Mutating a nanobody against an Anaerocolumna DUF3783 protein

The target is the DUF3783 domain-containing protein from Anaerocolumna: MKETIVLFNIPVREKRLKIGKALLPLGIAVKAADKKDYLQSIDYLAGYKDMSGIKDIYDGSELEGEMIVMAGLSGAKMETVLTALKKAGVQKTCLKAVLTDTNRFWTAPELYEELIKEYNKMNEQP

The starting nanobody, numbered sequentially along its chain, is: QVQLQESGGGLVQAGGSLRLSCAASGSVTPRDLMGWYRQAPGKQREFVAISTRAGILYAGSVKGRFTISRDNAKNTVYLQMNSLEPEDTAVYYCNVQDRRNDYWGQGTQVTVSA

Here is the predicted structure of the unmutated complex.
């Protein structure tokens, strides 16, 4: 899979462009997911097209916050990407996940729900 | 923990059909992903079809020929394989994914003769 970052619920165009510019020197594709496509699997949105898609249009609520999915990155390159995202203005409240064989078929709302649960558990600890 | 038992593999002529079944025991919910992968000799294991809450996904190579279905009351997933081709020859694996774990069956051999 090509090295790709998928943006969810980052509505301000200038912020998306900053992210794109920060990742361009790293050779990483940046894709902004459209809410209407939130029934698609995460890997489909990341560009894996050798599969059927879901025909229905998502009509639910937008995610409650920002989310970024990182696909196809090595561990070392992931640290560089996280630093670049921070410099581009991505806050720690933006939920971040790595695309895995476990979550590749999930939808964005499902992945977000799981990540927010983990985020809340971490912030309950002293 | 989830235990998976596959059945229905065998030898079939090109153009023929087979129906694979996979019964899951243990804690499986309708939210868990259930599906099929296959591995042909000398190739990496590849996704075939998977049932998710959002819908059913098929690999491009099987779309229109294979149909996945799921009986949540029996915790069983089926793969109806029609218009089989020799290129479909592989060991077919049942897969269940919950939020934390993948579970795999032992595999069932499907062989499609010319």

All structures and outcomes here are computed predictions, with nothing measured in a lab.

The first step changes the binder's leucine 33 to tyrosine in CDR1, and alanine 54 to glutamate and alanine 59 to methionine in CDR2. Leu33 rests on target Phe105 and Ala54 on target Leu39, while Ala59 grazes target Asp50 and Met51. Would this variant improve on the template, our best design so far?

Prediction: No, a setback, so the template stays. The variant has no reliable placement on the target. A charge beside the target's nonpolar Leu39 may be costly, but the three effects cannot be separated.

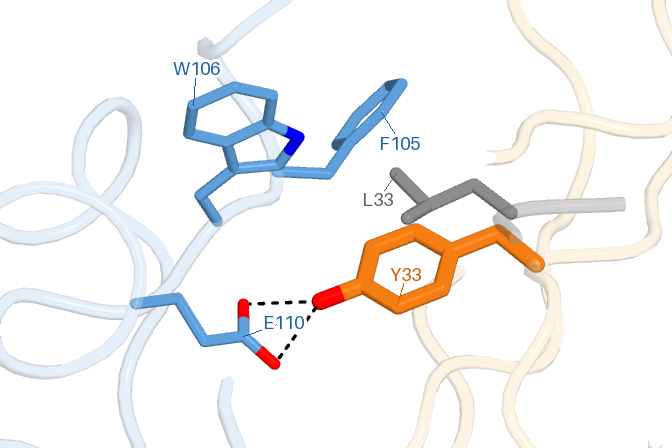
Leucine 33 to tyrosine, with the old side chain gray, the new one orange, and target Phe105, Trp106 and Glu110 blue. In every panel, a dashed line is a polar contact in that particular model; the description keeps to bonds found in a majority of the models.

Binder Gly55, in CDR2, only brushes target Ile54. With glycine 55 to glutamine, is binding tightened or loosened?

Prediction: Greatly loosened, by the look of it. No convincing complex forms, perhaps because the loop needs glycine's small size or backbone freedom.

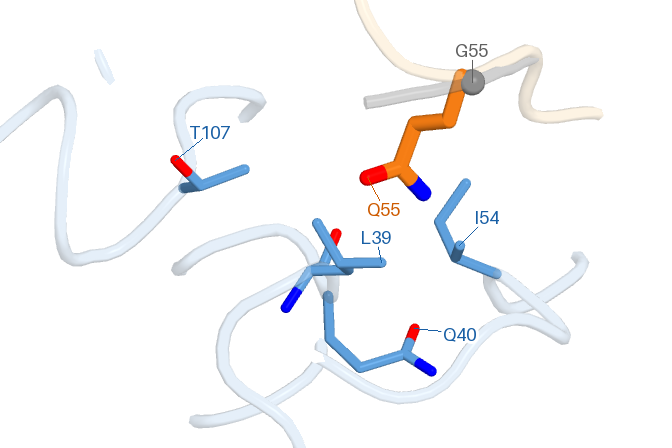
Glycine 55 to glutamine, overlaid on the template's pose near target Leu39, Gln40, Ile54 and Thr107.

Next door, binder Ala54 sits against target Leu39. Would you expect alanine 54 to proline to help the binder engage?

Prediction: Yes, it should help, and Pro54 enters the template. It keeps target Leu39 and adds target Ile54 and Thr107. The ring probably fills this patch better than a methyl group, and may also steady the loop.

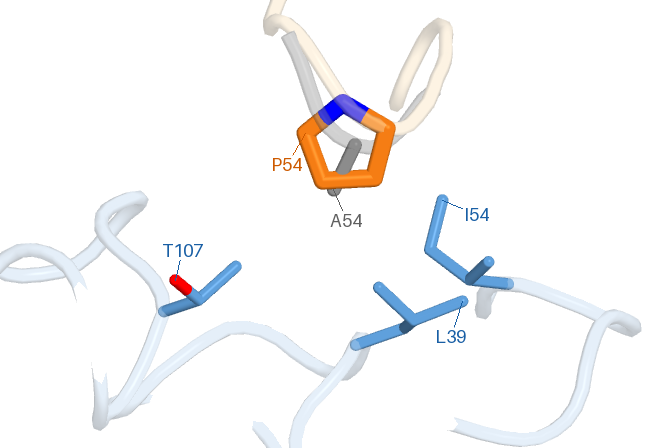
Alanine 54 to proline beside target Leu39, Ile54 and Thr107.

Binder Pro54 now touches those three target residues. Is binding preserved, improved or reduced following proline 54 to phenylalanine?

Prediction: Reduced, so proline stays. Phe54 reaches target Leu39 and Thr107 but loses Ile54, suggesting that shape matters more here than hydrophobic bulk.

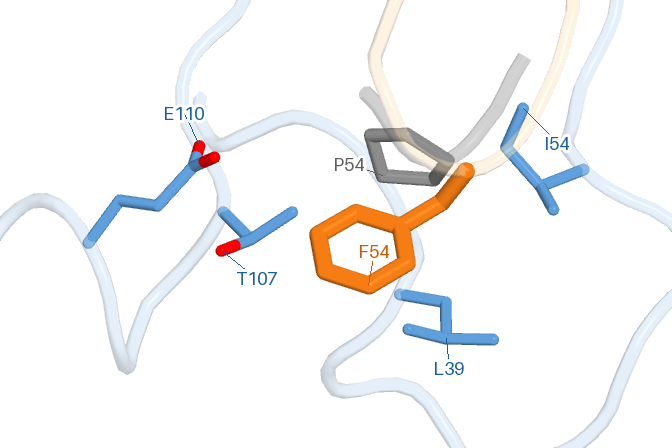
Proline 54 to phenylalanine among target Leu39, Ile54, Thr107 and Glu110.

Binder Leu57, in CDR2, nestles against target Met51, Ile54 and Phe105. Would leucine 57 to histidine give us a better binder?

Prediction: No, a large setback. The binder finds no dependable position, plausibly because a polar ring suits these three nonpolar neighbors poorly.

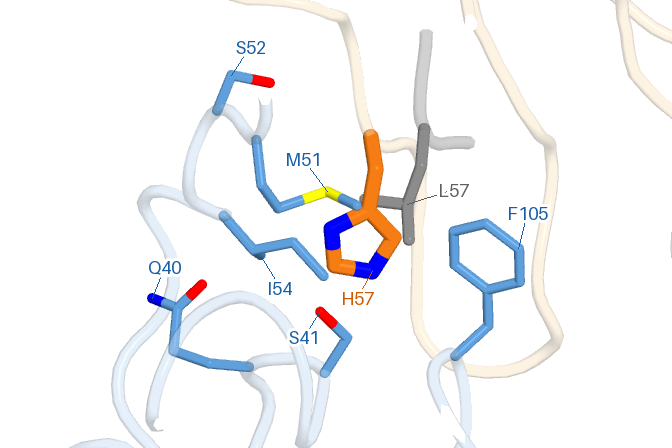
Leucine 57 to histidine, with target residues including Met51, Ile54 and Phe105.

This step combines leucine 33 to aspartate with two CDR2 mutations, isoleucine 50 to leucine and isoleucine 56 to valine. In the template, Leu33 skims target Phe105 and Trp106, Ile50 leans on Phe105, and Ile56 grazes target Ser52. Does binding tighten or loosen?

Prediction: It appears to loosen sharply, leaving no trustworthy pose. Aspartate's charge may be unwelcome beside the target's aromatic rings, though either of the other mutations could contribute.

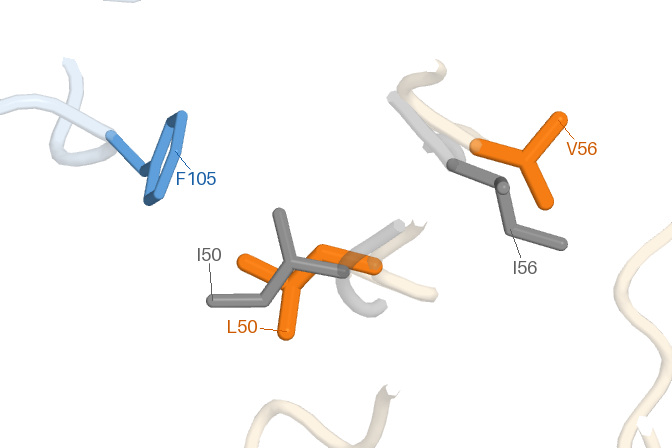
Isoleucine 50 to leucine and isoleucine 56 to valine, shown with target Phe105.

Now CDR2 takes arginine 53 to serine, proline 54 to glycine and leucine 57 to tyrosine. Arg53 just reaches target Glu110, Pro54 covers target Leu39, Ile54 and Thr107, and Leu57 meets target Met51, Ile54 and Phe105. Should these mutations help engagement?

Prediction: No, they should hinder it severely. No clear binding arrangement emerges, possibly because two neighboring hydrophobic contacts are disturbed at once.

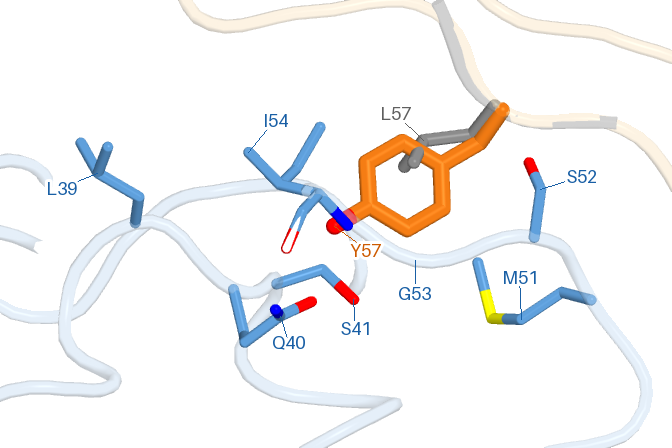
Leucine 57 to tyrosine, overlaid on the template's pose near target Leu39, Ser41, Met51 and Ile54.

Leucine 57 to serine comes with two CDR3 mutations, arginine 99 to asparagine and aspartate 102 to glycine. Leu57 lies on target Met51, Ile54 and Phe105. Arg99 lies along target Trp106 and forms salt bridges with target Glu110 and Glu114, while Asp102 brushes target Thr102. Is binding preserved, improved or reduced?

Prediction: Greatly reduced, with the binder's placement uncertain. The shorter side chains probably give up both packing and charge pairing, but no single mutation can be blamed.

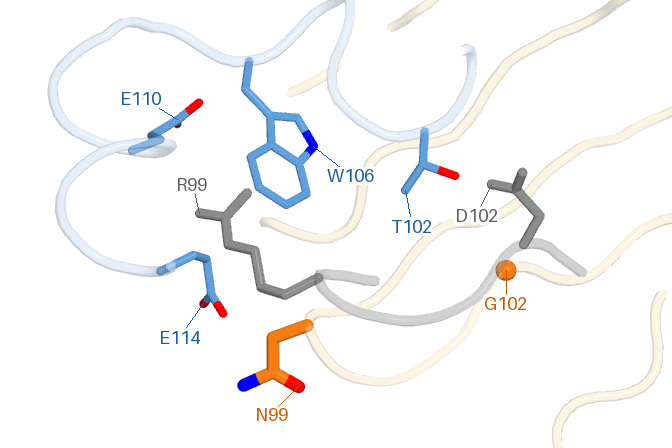
Arginine 99 to asparagine and aspartate 102 to glycine, overlaid on the template's pose with target Thr102, Trp106, Glu110 and Glu114.

Consider proline 54 to alanine, isoleucine 56 to alanine and aspartate 102 to glutamate. Pro54 contacts target Leu39, Ile54 and Thr107, whereas Ile56 and Asp102 only graze target Ser52 and Thr102, respectively. Would this variant be an upgrade?

Prediction: No, a setback. Ala54 retains only target Leu39, Ala56 skims target Ser52 and Ile54, and Glu102 has no consistent partner. Undoing the earlier proline gain likely explains at least part of the loss.

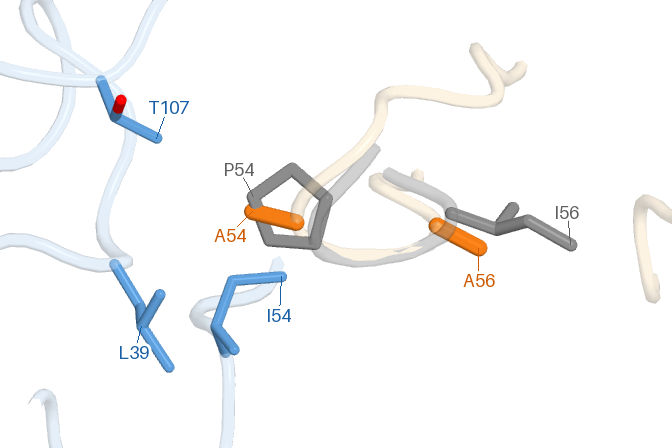
Proline 54 to alanine and isoleucine 56 to alanine, with target Leu39, Ile54 and Thr107.

The template still has Leu57 against target Met51, Ile54 and Phe105. With leucine 57 to isoleucine, is binding tightened or loosened?

Prediction: Much tightened, it seems, and Ile57 is carried forward. Its only clear partner is target Met51, so the contacts do not explain the gain. Branching nearer the backbone might favor the local conformation used for binding.

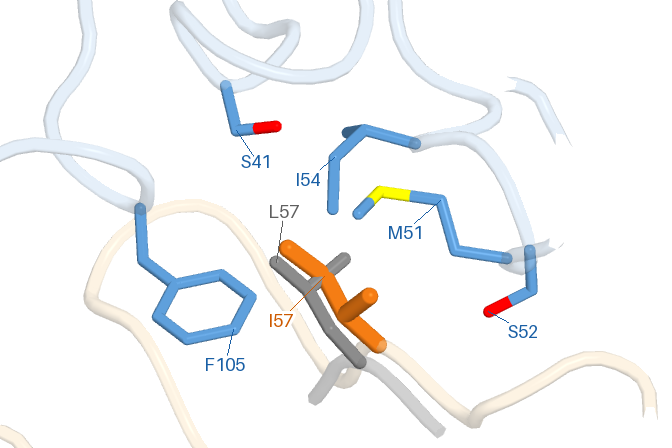
Leucine 57 to isoleucine among target Ser41, Met51, Ser52, Ile54 and Phe105.

With binder Ile57 resting on target Met51, would you expect isoleucine 57 to lysine to help?

Prediction: No, it should hinder engagement badly. Lys57 hydrogen-bonds to target Gln40 and the Ser52 backbone and touches target Ser41, Met51 and Ile54, while binder Leu33 settles onto target Phe105. These extra contacts may not repay the cost of partly burying a charge.

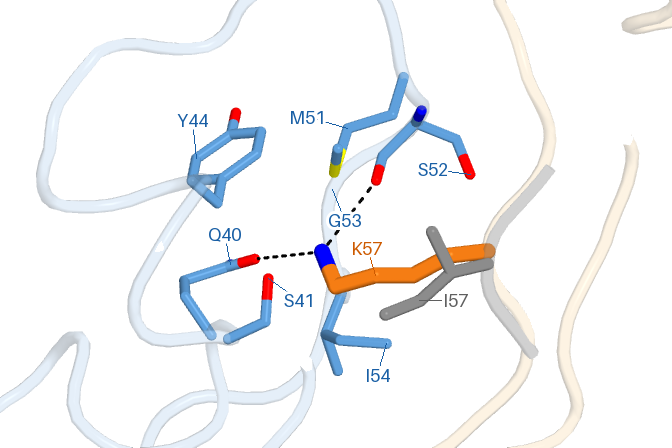
Isoleucine 57 to lysine, with target residues including Gln40, Ser41, Met51, Ser52 and Ile54.

Binder Gly55 still makes only glancing contact with target Ile54. Following glycine 55 to tyrosine, is binding preserved, improved or reduced?

Prediction: Sharply reduced, without a credible pose. Glutamine and tyrosine fare alike despite their different chemistry, which points to limited room or a backbone that needs glycine.

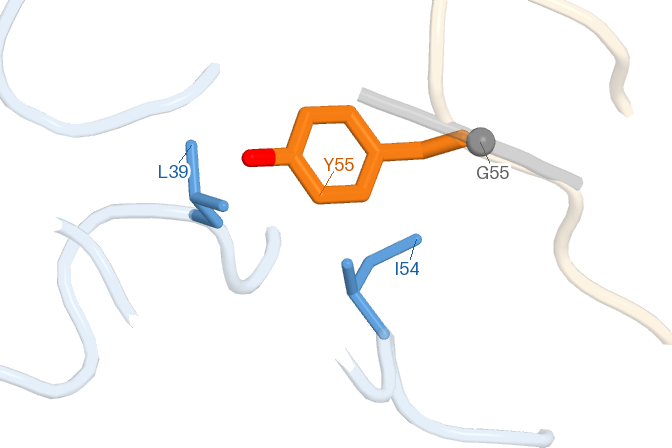
Glycine 55 to tyrosine, overlaid on the template's pose beside target Leu39 and Ile54.

Binder Leu33 lightly touches target Phe105 and Trp106. Would leucine 33 to phenylalanine improve on the template?

Prediction: No, it is a lateral change, and the template keeps leucine. Phe33 presses against both target rings, so closer packing alone apparently brings no net benefit here.

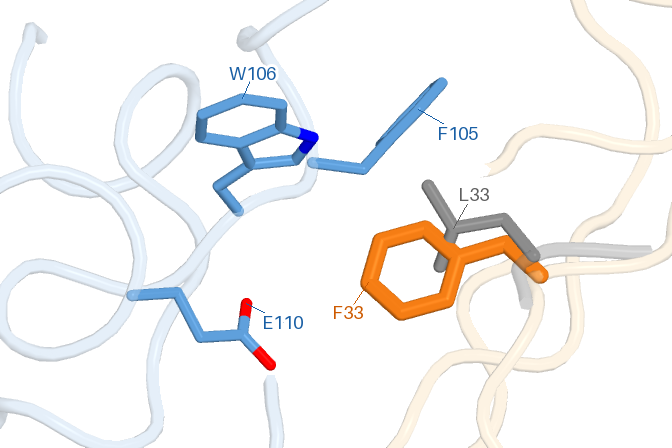
Leucine 33 to phenylalanine beside target Phe105, Trp106 and Glu110.

This step joins isoleucine 50 to tyrosine, tyrosine 58 to glutamate and arginine 99 to lysine. Ile50 contacts target Phe105, Tyr58 in CDR2 hydrogen-bonds through its backbone to target Ser52, and Arg99 forms a salt bridge with target Glu114. Is the grip tighter or looser?

Prediction: Far looser, by the look of it, with no well-defined complex. Tyrosine may crowd target Phe105, although the other mutations cloud that reading.

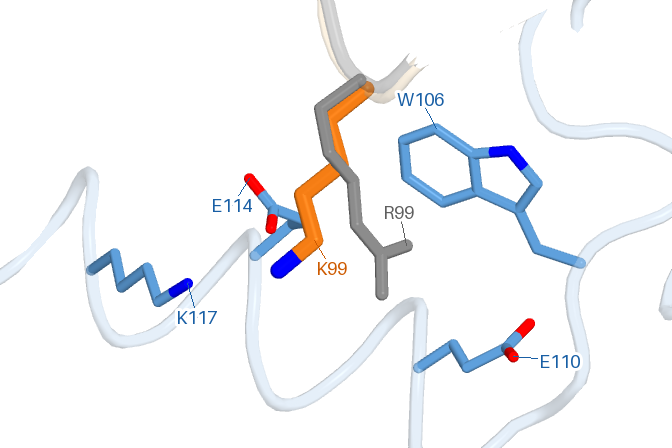
Arginine 99 to lysine, overlaid on the template's pose near target Trp106, Glu110, Glu114 and Lys117.

Binder Tyr58, hydrogen-bonded to target Ser52, now changes alone. Should tyrosine 58 to histidine aid engagement?

Prediction: No, engagement seems unaffected, and tyrosine stays. His58 keeps the same hydrogen bonds, presumably because they use its backbone. Binder Phe47, in the framework, loses contact with target Met51 at no evident cost.

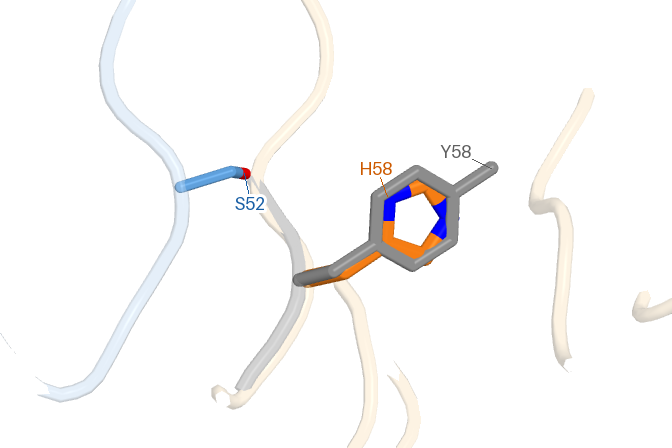
Tyrosine 58 to histidine next to target Ser52.

Binder Ile50 sits against target Phe105. Is binding preserved, improved or reduced by isoleucine 50 to phenylalanine?

Prediction: Reduced, leaving the template unchanged. Phe50 still meets target Phe105, binder Leu33 joins it, and binder Gly60 gains a backbone hydrogen bond to target Asp50. However, binder Arg100 moves close to target Lys121, and repulsion between these positive charges may offset the gains.

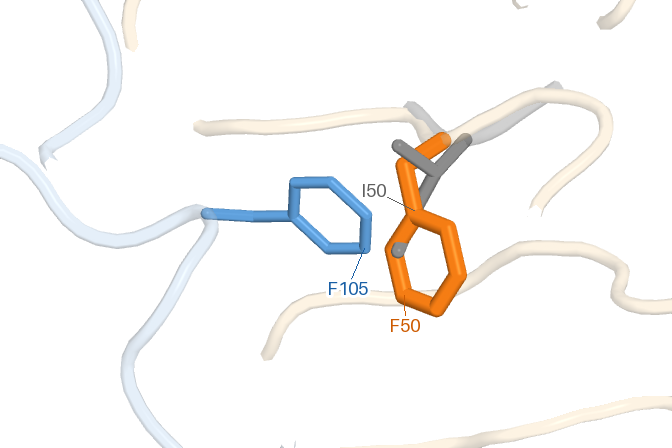
Isoleucine 50 to phenylalanine beside target Phe105.

Now isoleucine 50 to phenylalanine is combined with leucine 33 to asparagine and arginine 99 to isoleucine. In the template, Ile50 touches target Phe105, Leu33 grazes target Phe105 and Trp106, and Arg99 pairs with target Glu114. Would swapping in this variant improve the binder?

Prediction: Yes, an improvement, and all three mutations are kept. Asn33 rests on target Trp106, Phe50 on target Phe105, and Ile99 against target Trp106, Glu110, Leu111 and Glu114. In the binder's framework, Tyr37 gains a hydrogen bond to target Arg104 and contact with Phe105, and Gly60 adds a backbone hydrogen bond to target Asp50. Nonpolar packing by Ile99 may outweigh the lost salt bridge, but neither it nor Asn33 is tested alone, and Phe50 by itself is unfavorable.

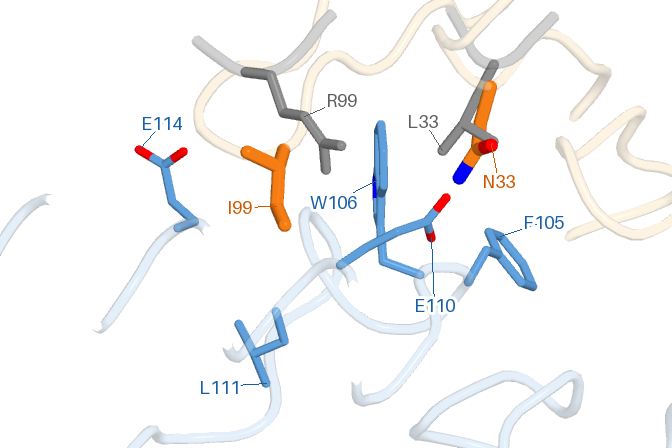
Arginine 99 to isoleucine and leucine 33 to asparagine, with target Phe105, Trp106, Glu110, Leu111 and Glu114.

The best design carries Asn33, Phe50, Pro54, Ile57 and Ile99, and is predicted to bind far better than the start, with a confidently modelled interface: QVQLQESGGGLVQAGGSLRLSCAASGSVTPRDNMGWYRQAPGKQREFVAFSTRPGIIYAGSVKGRFTISRDNAKNTVYLQMNSLEPEDTAVYYCNVQDIRNDYWGQGTQVTVSA

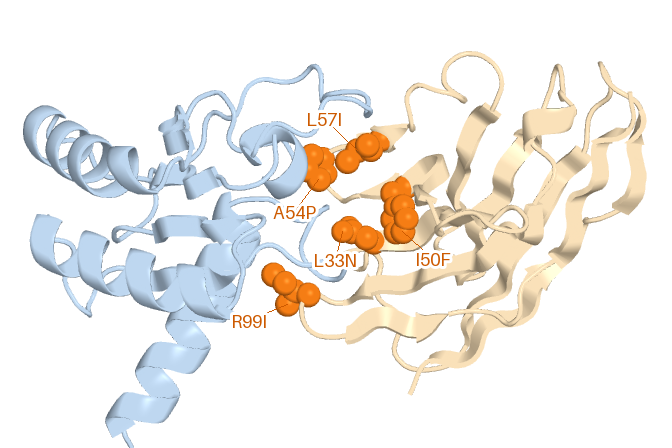
The whole final complex, with the target pale blue, the binder pale orange and side chains that differ from the start as orange spheres.

Against this target, the predictions favor compact nonpolar side chains in the binder's CDR2: proline at 54 against target Leu39, Ile54 and Thr107, and isoleucine at 57 against target Met51, with glycine kept at 55. Binder positions 58 and 60 hold target Ser52 and Asp50 through backbone hydrogen bonds, and either tyrosine or histidine serves at 58.

They also favor surrounding target Phe105 with binder Tyr37, Phe47 and Phe50, where Phe50 comes together with Asn33 and Ile99 on target Trp106. In that arrangement, binder Arg100 supplies a positive charge for target Glu114 and Glu118, while binder Gln97 and Asp102 hydrogen-bond to the target's Asp101 backbone and Thr102, respectively.

The predictions argue against large side chains at binder position 55, polar or charged ones at 57, alanine or phenylalanine in place of Pro54, and phenylalanine at 50 on its own.